Design review of an antibody Fv against a glycogen debranching N-terminal domain-containing protein

Target, from Hyphomicrobiales, possibly one domain of the full protein: MSFKVPVGPAQIVIHGGQTILMSKLTGQIDYPSDKGLYFRDTRLLSAWAVYANGEPWDLLNGGAVSYDVARIFLINRAFATEDGAVPAQTLGLVLGRVIDGGMHEDLDITNYGLKPVRFNLEIALRCDFADIFEVEADHIVRRGHIGAR

Starting Fv: VH: DVQLQESGPSLVKPSQTLSLTCSVTGDSVSRYLWSWIRKFPGNRLEYMGFVSSSGKIYYNPSLKSRISITRDTSKNQYYLDLNSVTTEDTATYYCANYNFDYWGQGTLVTVSA VL: DIVLTQSPATLSVTPGNSVSLSCRASQSIDDLLHWYQQKSHESPRLLIKYATDRLSGIPSRFSGSGSGTDFTLSINSVETEDFGMYFCQQLDANPFTFGGGTKLEIK

Structure prediction before any mutation:
Amino acid sequence: MSFKVPVGPAQIVIHGGQTILMSKLTGQIDYPSDKGLYFRDTRLLSAWAVYANGEPWDLLNGGAVSYDVARIFLINRAFATEDGAVPAQTLGLVLGRVIDGGMHEDLDITNYGLKPVRFNLEIALRCDFADIFEVEADHIVRRGHIGAR
Amino acid sequence: DVQLQESGPSLVKPSQTLSLTCSVTGDSVSRYLWSWIRKFPGNRLEYMGFVSSSGKIYYNPSLKSRISITRDTSKNQYYLDLNSVTTEDTATYYCANYNFDYWGQGTLVTVSA
Amino acid sequence: DIVLTQSPATLSVTPGNSVSLSCRASQSIDDLLHWYQQKSHESPRLLIKYATDRLSGIPSRFSGSGSGTDFTLSINSVETEDFGMYFCQQLDANPFTFGGGTKLEIK
Repeated sequence: MSFKVPVGPAQIVIHGGQTILMSKLTGQIDYPSDKGLYFRDTRLLSAWAVYANGEPWDLLNGGAVSYDVARIFLINRAFATEDGAVPAQTLGLVLGRVIDGGMHEDLDITNYGLKPVRFNLEIALRCDFADIFEVEADHIVRRGHIGAR
Repeated sequence: DVQLQESGPSLVKPSQTLSLTCSVTGDSVSRYLWSWIRKFPGNRLEYMGFVSSSGKIYYNPSLKSRISITRDTSKNQYYLDLNSVTTEDTATYYCANYNFDYWGQGTLVTVSA
Repeated sequence: DIVLTQSPATLSVTPGNSVSLSCRASQSIDDLLHWYQQKSHESPRLLIKYATDRLSGIPSRFSGSGSGTDFTLSINSVETEDFGMYFCQQLDANPFTFGGGTKLEIK
């Protein structure tokens, strides 16, 4: 498989009305960054990450399916449980995101393995209510000024 | 960073109960699972059991009539009790986290009259 | 219980040479095997998780391979700091048993 590094940051953007959601291609939002869930010029959600018993998920595929809908397909890494570890690529996680007066997210899990699995699906969140000016302060560089602040 | 540290007596008499504490910093003992392992003088490692976030407790069948593992989430500690010890229980005892990427320093417990 | 058999029991090597350590499971455990190094008077140090995943901070000369029942830890160009005990551990089923260990010693 070949992969090209895109020009500019790779991300998923969906929006509706005054609400914009920007995330990594994995659907995650790492803090600190300029990604998040924005309403008007205020960032409401500055971090969003999903785990299986503390392990992150790997991206299979995903992106915006329309301007206001995203779908992200994730697969598990191996992780420990009280009944034994779950091998990698046993569980699928589909994130379905819709912007409609806010953000709605469905998380659908499929067990492709032969054995039942019990685990914690964990979501870590951060809300900071930063305005968009505070978020973008460090990346404006004016060519005529060079020493942009 | 997670840190684990075992504490307890280094000498226990036969037929008594061996009691150890694992103190955890950098993570909560209420999350995932927390293990006890011991290493015998012949470099043999034995998985003893765990306590988990769901409240499940597992004991290795080789020890199940003698072993008790409990926790105290307010102190962020978990405990090992091993009853009716013999000289065969002389070992270095370790606590470890759910991924086994963090271990305590180990504590040598000698069972001797 | 799942039995892990490590071989050889002792492996003598001159620094600079490469070695392979074997761990065999009594039944298939997929890739659910950890490799540890333990030096004298130290706690076990996790090197490789889930057969092939080297932990951050572990030198690239360590690598793991295998799945099912047969697993190998490879050390390319052994350094003097690498001598000590090596253990495998299975994570497929309780109890999460360990292998008997391989002692890596200077030749």

The site centres on a target loop running from A78 to P87, with N53, G54 and the strand residue E122 alongside. At the start, CDR-H2 gathers around E82 and D83, H:Y32 reaches G54 and E122, and the light chain lies along the loop. Binder residues carry H: or L: for the heavy or light chain, and target residues have no prefix. Numbering is sequential along each chain and follows no antibody scheme.

All structures and outcomes here are computed, and none has been tested experimentally. Each mutant is made from, and compared with, the best design so far, called the incumbent.

Mutant 1. Introduced together, H:L33Q and L:L91F are a large predicted setback for binding. In the incumbent, H:L33 only grazes E82, while L:L91 makes a backbone-to-backbone hydrogen bond with A85. The mutant cannot be placed reliably on the target, so its contacts are unknown. Phenylalanine keeps the backbone groups needed for that bond, but its bulk may displace them. The polar glutamine could equally be responsible.

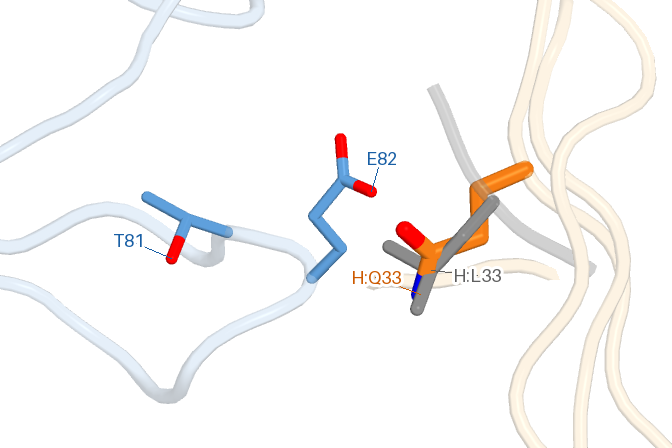
H:L33Q near T81 and E82, overlaid on the incumbent's pose, with the old side chain gray, the new one orange and target residues blue. Only one of the repeated predictions is pictured each time, with dashes for its possible hydrogen bonds; the discussion ignores those that don't recur across predictions.

Mutant 2. With H:S53T, H:S54M, H:Y98F and L:D30E, the complex is predicted to hold far less tightly than the incumbent. H:S54 normally hydrogen-bonds to E82 and L:D30 rests against P87, while H:S53 brushes N120 and H:Y98 brushes N53, G54 and A80. No dependable pose emerges. Methionine has no hydroxyl to offer E82, which makes it a plausible culprit, but the four substitutions cannot be separated.

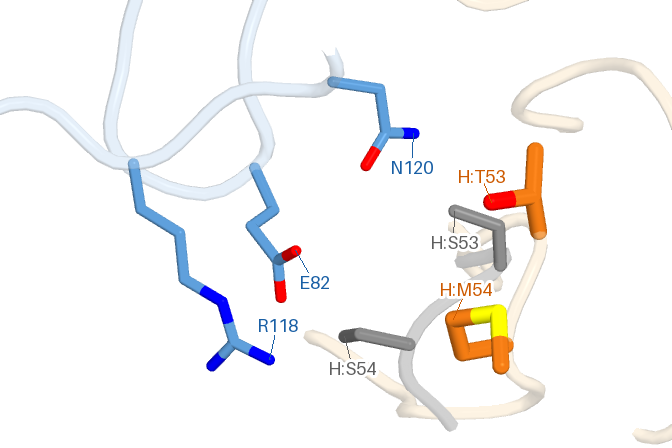
H:S54M and H:S53T with E82, R118 and N120, overlaid on the incumbent's pose.

Mutant 3. The substitution under test is L:N94L, and the result is a looser predicted binder than the incumbent. The asparagine in CDR-L3 hydrogen-bonds to the backbone of E82, whereas leucine hardly reaches that residue. L:Y50 also loses its packing against A85. The two side chains are similar in size, so the missing amide is the likely cause.

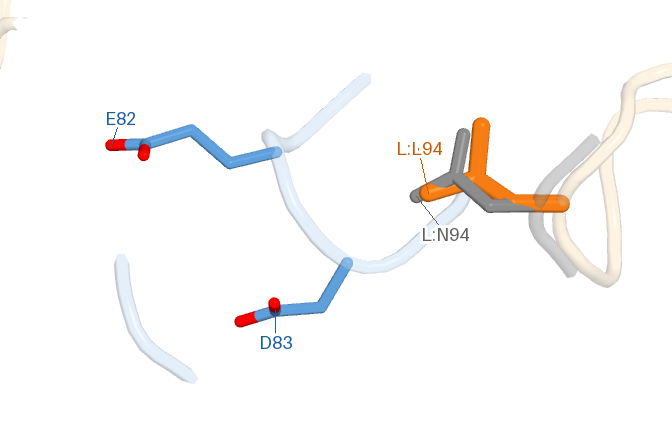
L:N94L beside E82 and D83.

Mutant 4. In this binder, L:F96Y is a severe setback for predicted binding. The phenylalanine lies against G84, and with tyrosine the complex has no trustworthy pose. Glycine lets a ring come very close to the target backbone, so there is probably little room for an added hydroxyl, or no partner for it once buried.

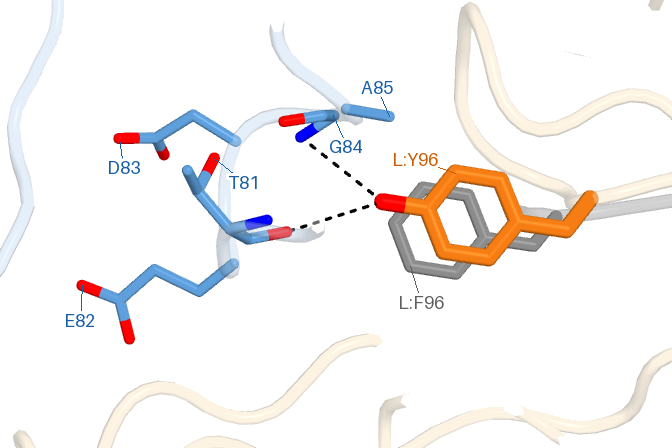
L:F96Y beside the target stretch from T81 to A85.

Mutant 5. The complex carrying L:L91F and L:F96P is modelled as much weaker than the incumbent. These two CDR-L3 positions supply the backbone bond to A85 and the cover over G84, and the mutant yields no reliable arrangement. Proline removes the aromatic ring and constrains the loop, either of which could disturb both contacts. L:L91F again has company, so its own effect remains unknown.

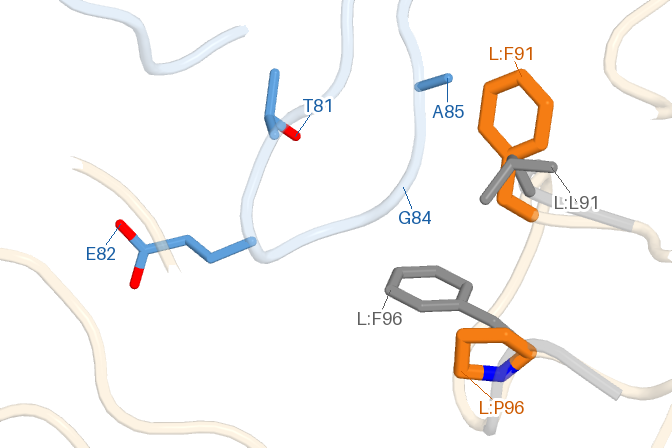
L:L91F and L:F96P with T81, E82, G84 and A85, overlaid on the incumbent's pose.

Mutant 6. Here the substitutions are H:S52M, H:S54H, L:L32I and L:L91S, and the predicted binder is far looser than the incumbent. Both heavy-chain serines originally hydrogen-bond to E82, L:L32 packs against A85 and P87, and L:L91 bonds to the A85 backbone. The mutant's position on the target is unresolved. Replacing both small hydroxyl side chains around one carboxylate looks costly, although the light-chain changes may contribute.

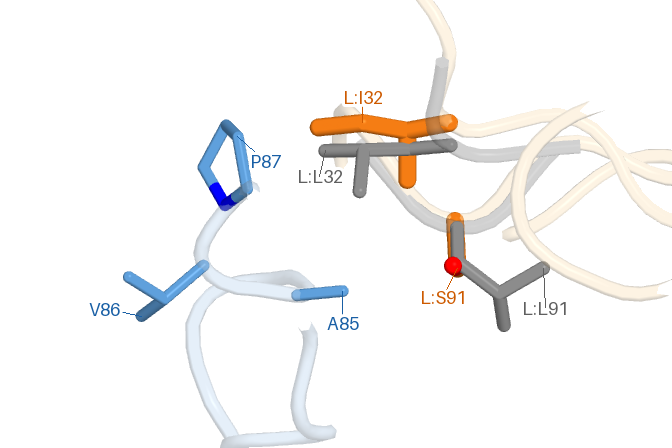
L:L32I and L:L91S with A85, V86 and P87, overlaid on the incumbent's pose.

Mutant 7. Introduced alone, H:S52M is a major predicted loss for binding. The serine both packs against E82 and hydrogen-bonds to it, and no credible pose survives its replacement. Methionine is longer and cannot donate that bond, so it probably crowds the glutamate while depriving it of a partner. This substitution could by itself account for mutant 6.

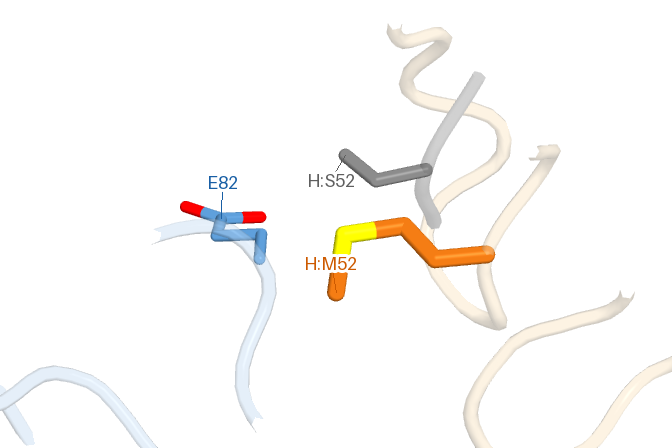
H:S52M beside E82.

Mutant 8. The L:L32R complex is expected to be much less tight than the incumbent. Leucine at this CDR-L1 position sits against A85 and P87, while the arginine mutant finds no settled placement. A long, charged side chain seems poorly suited to this small nonpolar patch, and the positive charge of nearby K115 may add to the difficulty.

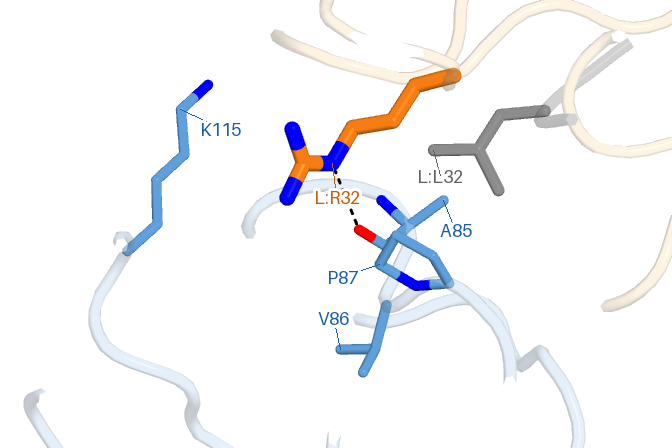
L:L32R with A85, V86, P87 and K115.

Mutant 9. The substitution is H:L33F, and it gives a far tighter predicted binder than the incumbent. Where leucine only skims E82, phenylalanine packs against A80, T81 and E82. The broad ring appears to fill space in CDR-H1 that leucine leaves open, outweighing the loss of H:Y32's packing on G54. H:L33F is carried forward in the new incumbent.

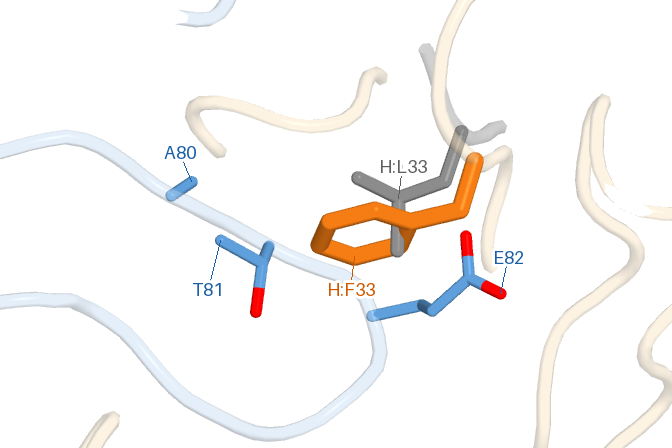
H:L33F with A80, T81 and E82.

Mutant 10. Placed in this background, L:Y50I is a setback for predicted binding. The CDR-L2 tyrosine spans A78, F79 and A85 and hydrogen-bonds to the backbone of A80. Isoleucine keeps only the contact with A78, apparently lacking the reach and flat face to cover the loop. This mutant does not distinguish the loss of the ring from the loss of the hydroxyl.

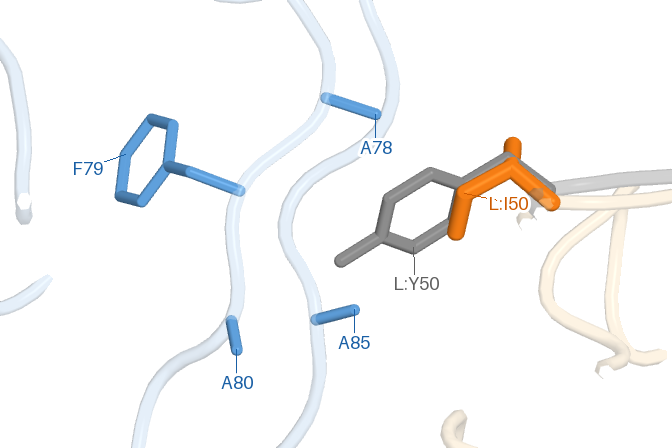
L:Y50I with A78, F79, A80 and A85.

Mutant 11. With L:D30Y and L:L32V, the modelled complex is less tight than the incumbent. Tyrosine packs against P87 as aspartate does, and valine retains leucine's contacts with A85 and P87. Since the partners are unchanged, the contacts do not explain the decline.

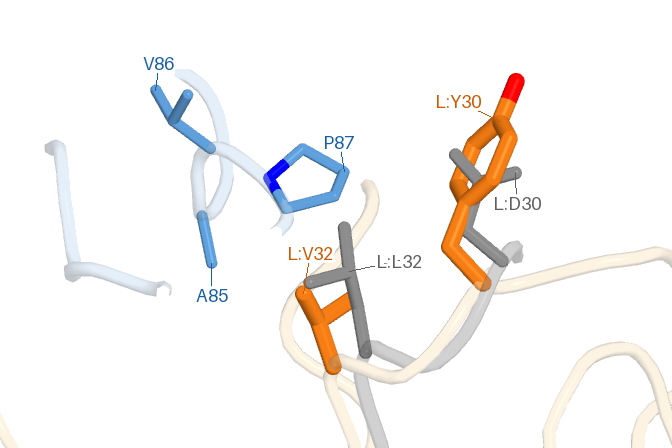
L:L32V and L:D30Y with A85, V86 and P87.

Mutant 12. Under test are H:D101Q, L:Y50F, L:D53E and L:D92H, and the predicted binder is tighter than the incumbent. L:F50 gives up the hydrogen bond to A80 but still covers A78, F79 and A85. Set beside mutant 10, this suggests that the ring matters more than the hydroxyl. L:H92 trades a salt bridge with K115 for glancing contact with D83, G84 and A85, and L:E53 brings a negative charge close to E55. Position H:101 has no steady target contact before or after. Elsewhere, H:Y98 gains a hydrogen bond to the N53 backbone. That bond may help, but several local changes look unfavorable and no single substitution can be credited. All four pass into the new incumbent.

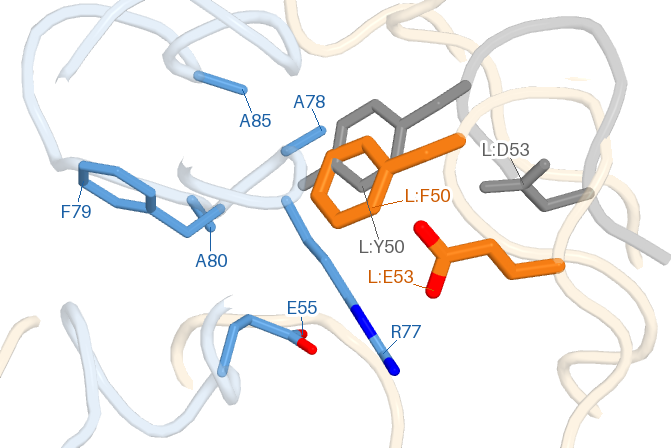
L:Y50F and L:D53E with E55, R77, A78, F79, A80 and A85.

Mutant 13. Introduced as a set, H:R31S, H:F33Y, H:Y98D and L:L32V are a large setback for predicted binding. In the incumbent, H:R31 forms salt bridges with E122 and E136, H:F33 packs against T81 and E82, H:Y98 packs on and bonds to N53 and also contacts A80, and L:L32 meets A85 and P87. The mutant has no dependable pose. Removing a positive charge and adding a negative one near an acidic surface is a reasonable explanation, though an untested one.

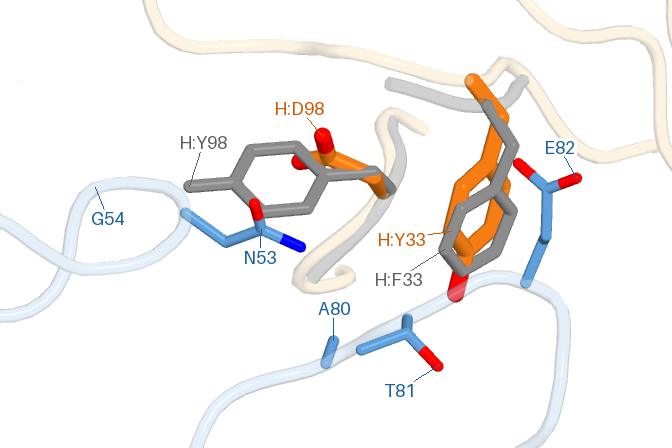
H:F33Y and H:Y98D with N53, G54, A80, T81 and E82, overlaid on the incumbent's pose.

Mutant 14. The complex bearing L:D30Y and L:L32G is predicted to bind more tightly than the incumbent. L:Y30 keeps the contact with P87, while L:G32 makes no steady contact in place of leucine's with A85 and P87. The intervening L:D31 now packs against P87 and hydrogen-bonds to the A88 backbone, and H:R31 gains a salt bridge with E134. Glycine may give CDR-L1 the room or flexibility to settle closer. Mutant 11 pairs the same tyrosine with valine and loses ground, which points toward glycine, but its background differs, so the comparison is only suggestive. Both substitutions join the incumbent.

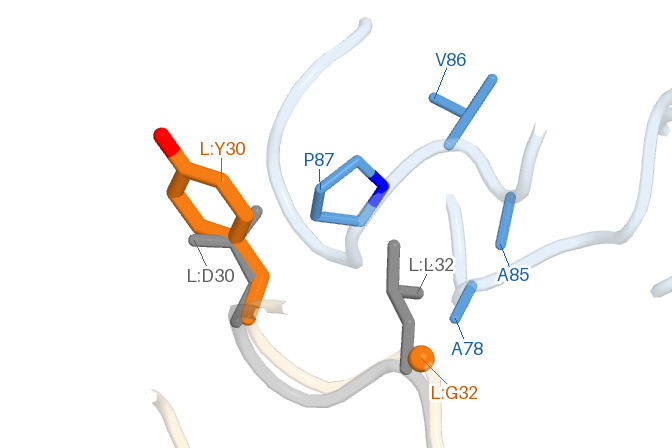
L:L32G and L:D30Y with A78, A85, V86 and P87.

Mutant 15. The substitutions are H:F50Y, H:Y98W, L:F50P and L:L91Y, and the result is a much looser predicted binder than the incumbent. Beforehand, H:F50 packs against E82, H:Y98 engages N53, L:F50 covers A78, F79, A80 and A85, and L:L91 bonds to the A85 backbone. The mutant cannot be positioned with confidence. Three side chains grow while proline removes the CDR-L2 ring, so crowding and lost packing are both possible.

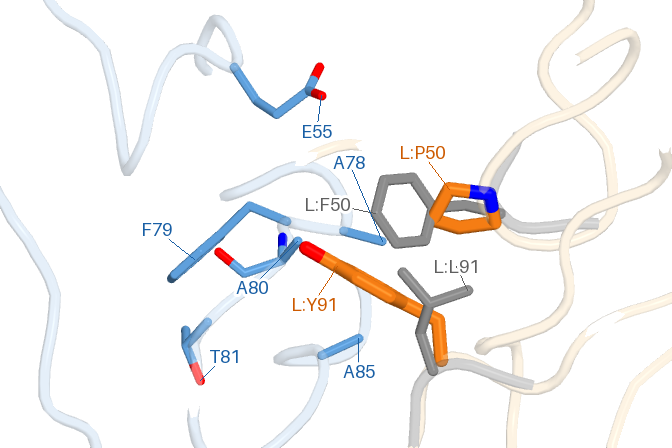
L:L91Y and L:F50P with E55, A78, F79, A80, T81 and A85, overlaid on the incumbent's pose.

The best design overall is mutant 14, which carries H:L33F, H:D101Q, L:D30Y, L:L32G, L:Y50F, L:D53E and L:D92H. It is predicted to bind far better than the start, and its interface is modelled with confidence.

Final Fv: VH: DVQLQESGPSLVKPSQTLSLTCSVTGDSVSRYFWSWIRKFPGNRLEYMGFVSSSGKIYYNPSLKSRISITRDTSKNQYYLDLNSVTTEDTATYYCANYNFQYWGQGTLVTVSA VL: DIVLTQSPATLSVTPGNSVSLSCRASQSIYDGLHWYQQKSHESPRLLIKFATERLSGIPSRFSGSGSGTDFTLSINSVETEDFGMYFCQQLHANPFTFGGGTKLEIK

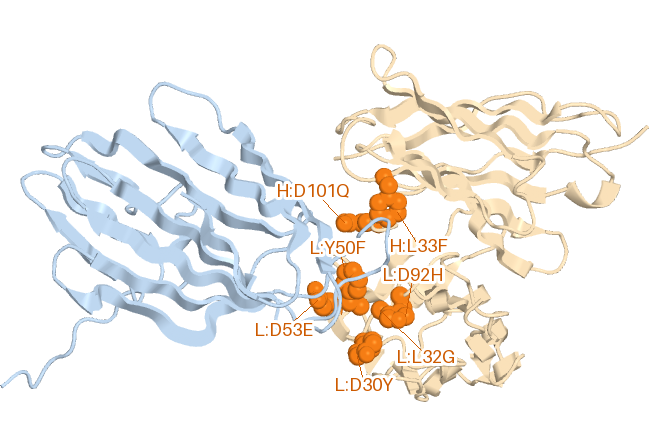
The whole final complex, with the target pale blue, the binder pale orange and side chains that differ from the start as orange spheres.

The predictions favor a binder that surrounds E82 with hydrogen-bond donors and covers the rest of its loop with aromatic rings. The donors are the serines at H:52 and H:54 and the asparagine at L:94, with H:K56 pairing with neighboring D83. Phenylalanine suits H:33 against T81 and E82, L:50 across A78 to A80 and A85, and L:96 over G84, while H:F50 adds packing on E82. The clearest single gain comes from the ring at H:33.

Around this core, the favored design keeps L:L91 bonded to the A85 backbone and pairs L:Y30 with L:G32, with L:D31 reaching P87 and A88. H:Y32 and H:Y98 hold the N53 side of the site, and H:R31 and framework L:K49 meet the acidic E134 and E55. The value of these contacts is less certain, as none is tested in isolation, and L:E53 remains close to a like charge at E55.

The predictions argue most directly against methionine at H:52, arginine at L:32, tyrosine at L:96, leucine at L:94 and isoleucine at L:50. Every mutant altering H:54, H:98 or L:91 also fares much worse, though always with other substitutions present, so the models favor leaving those positions as they are.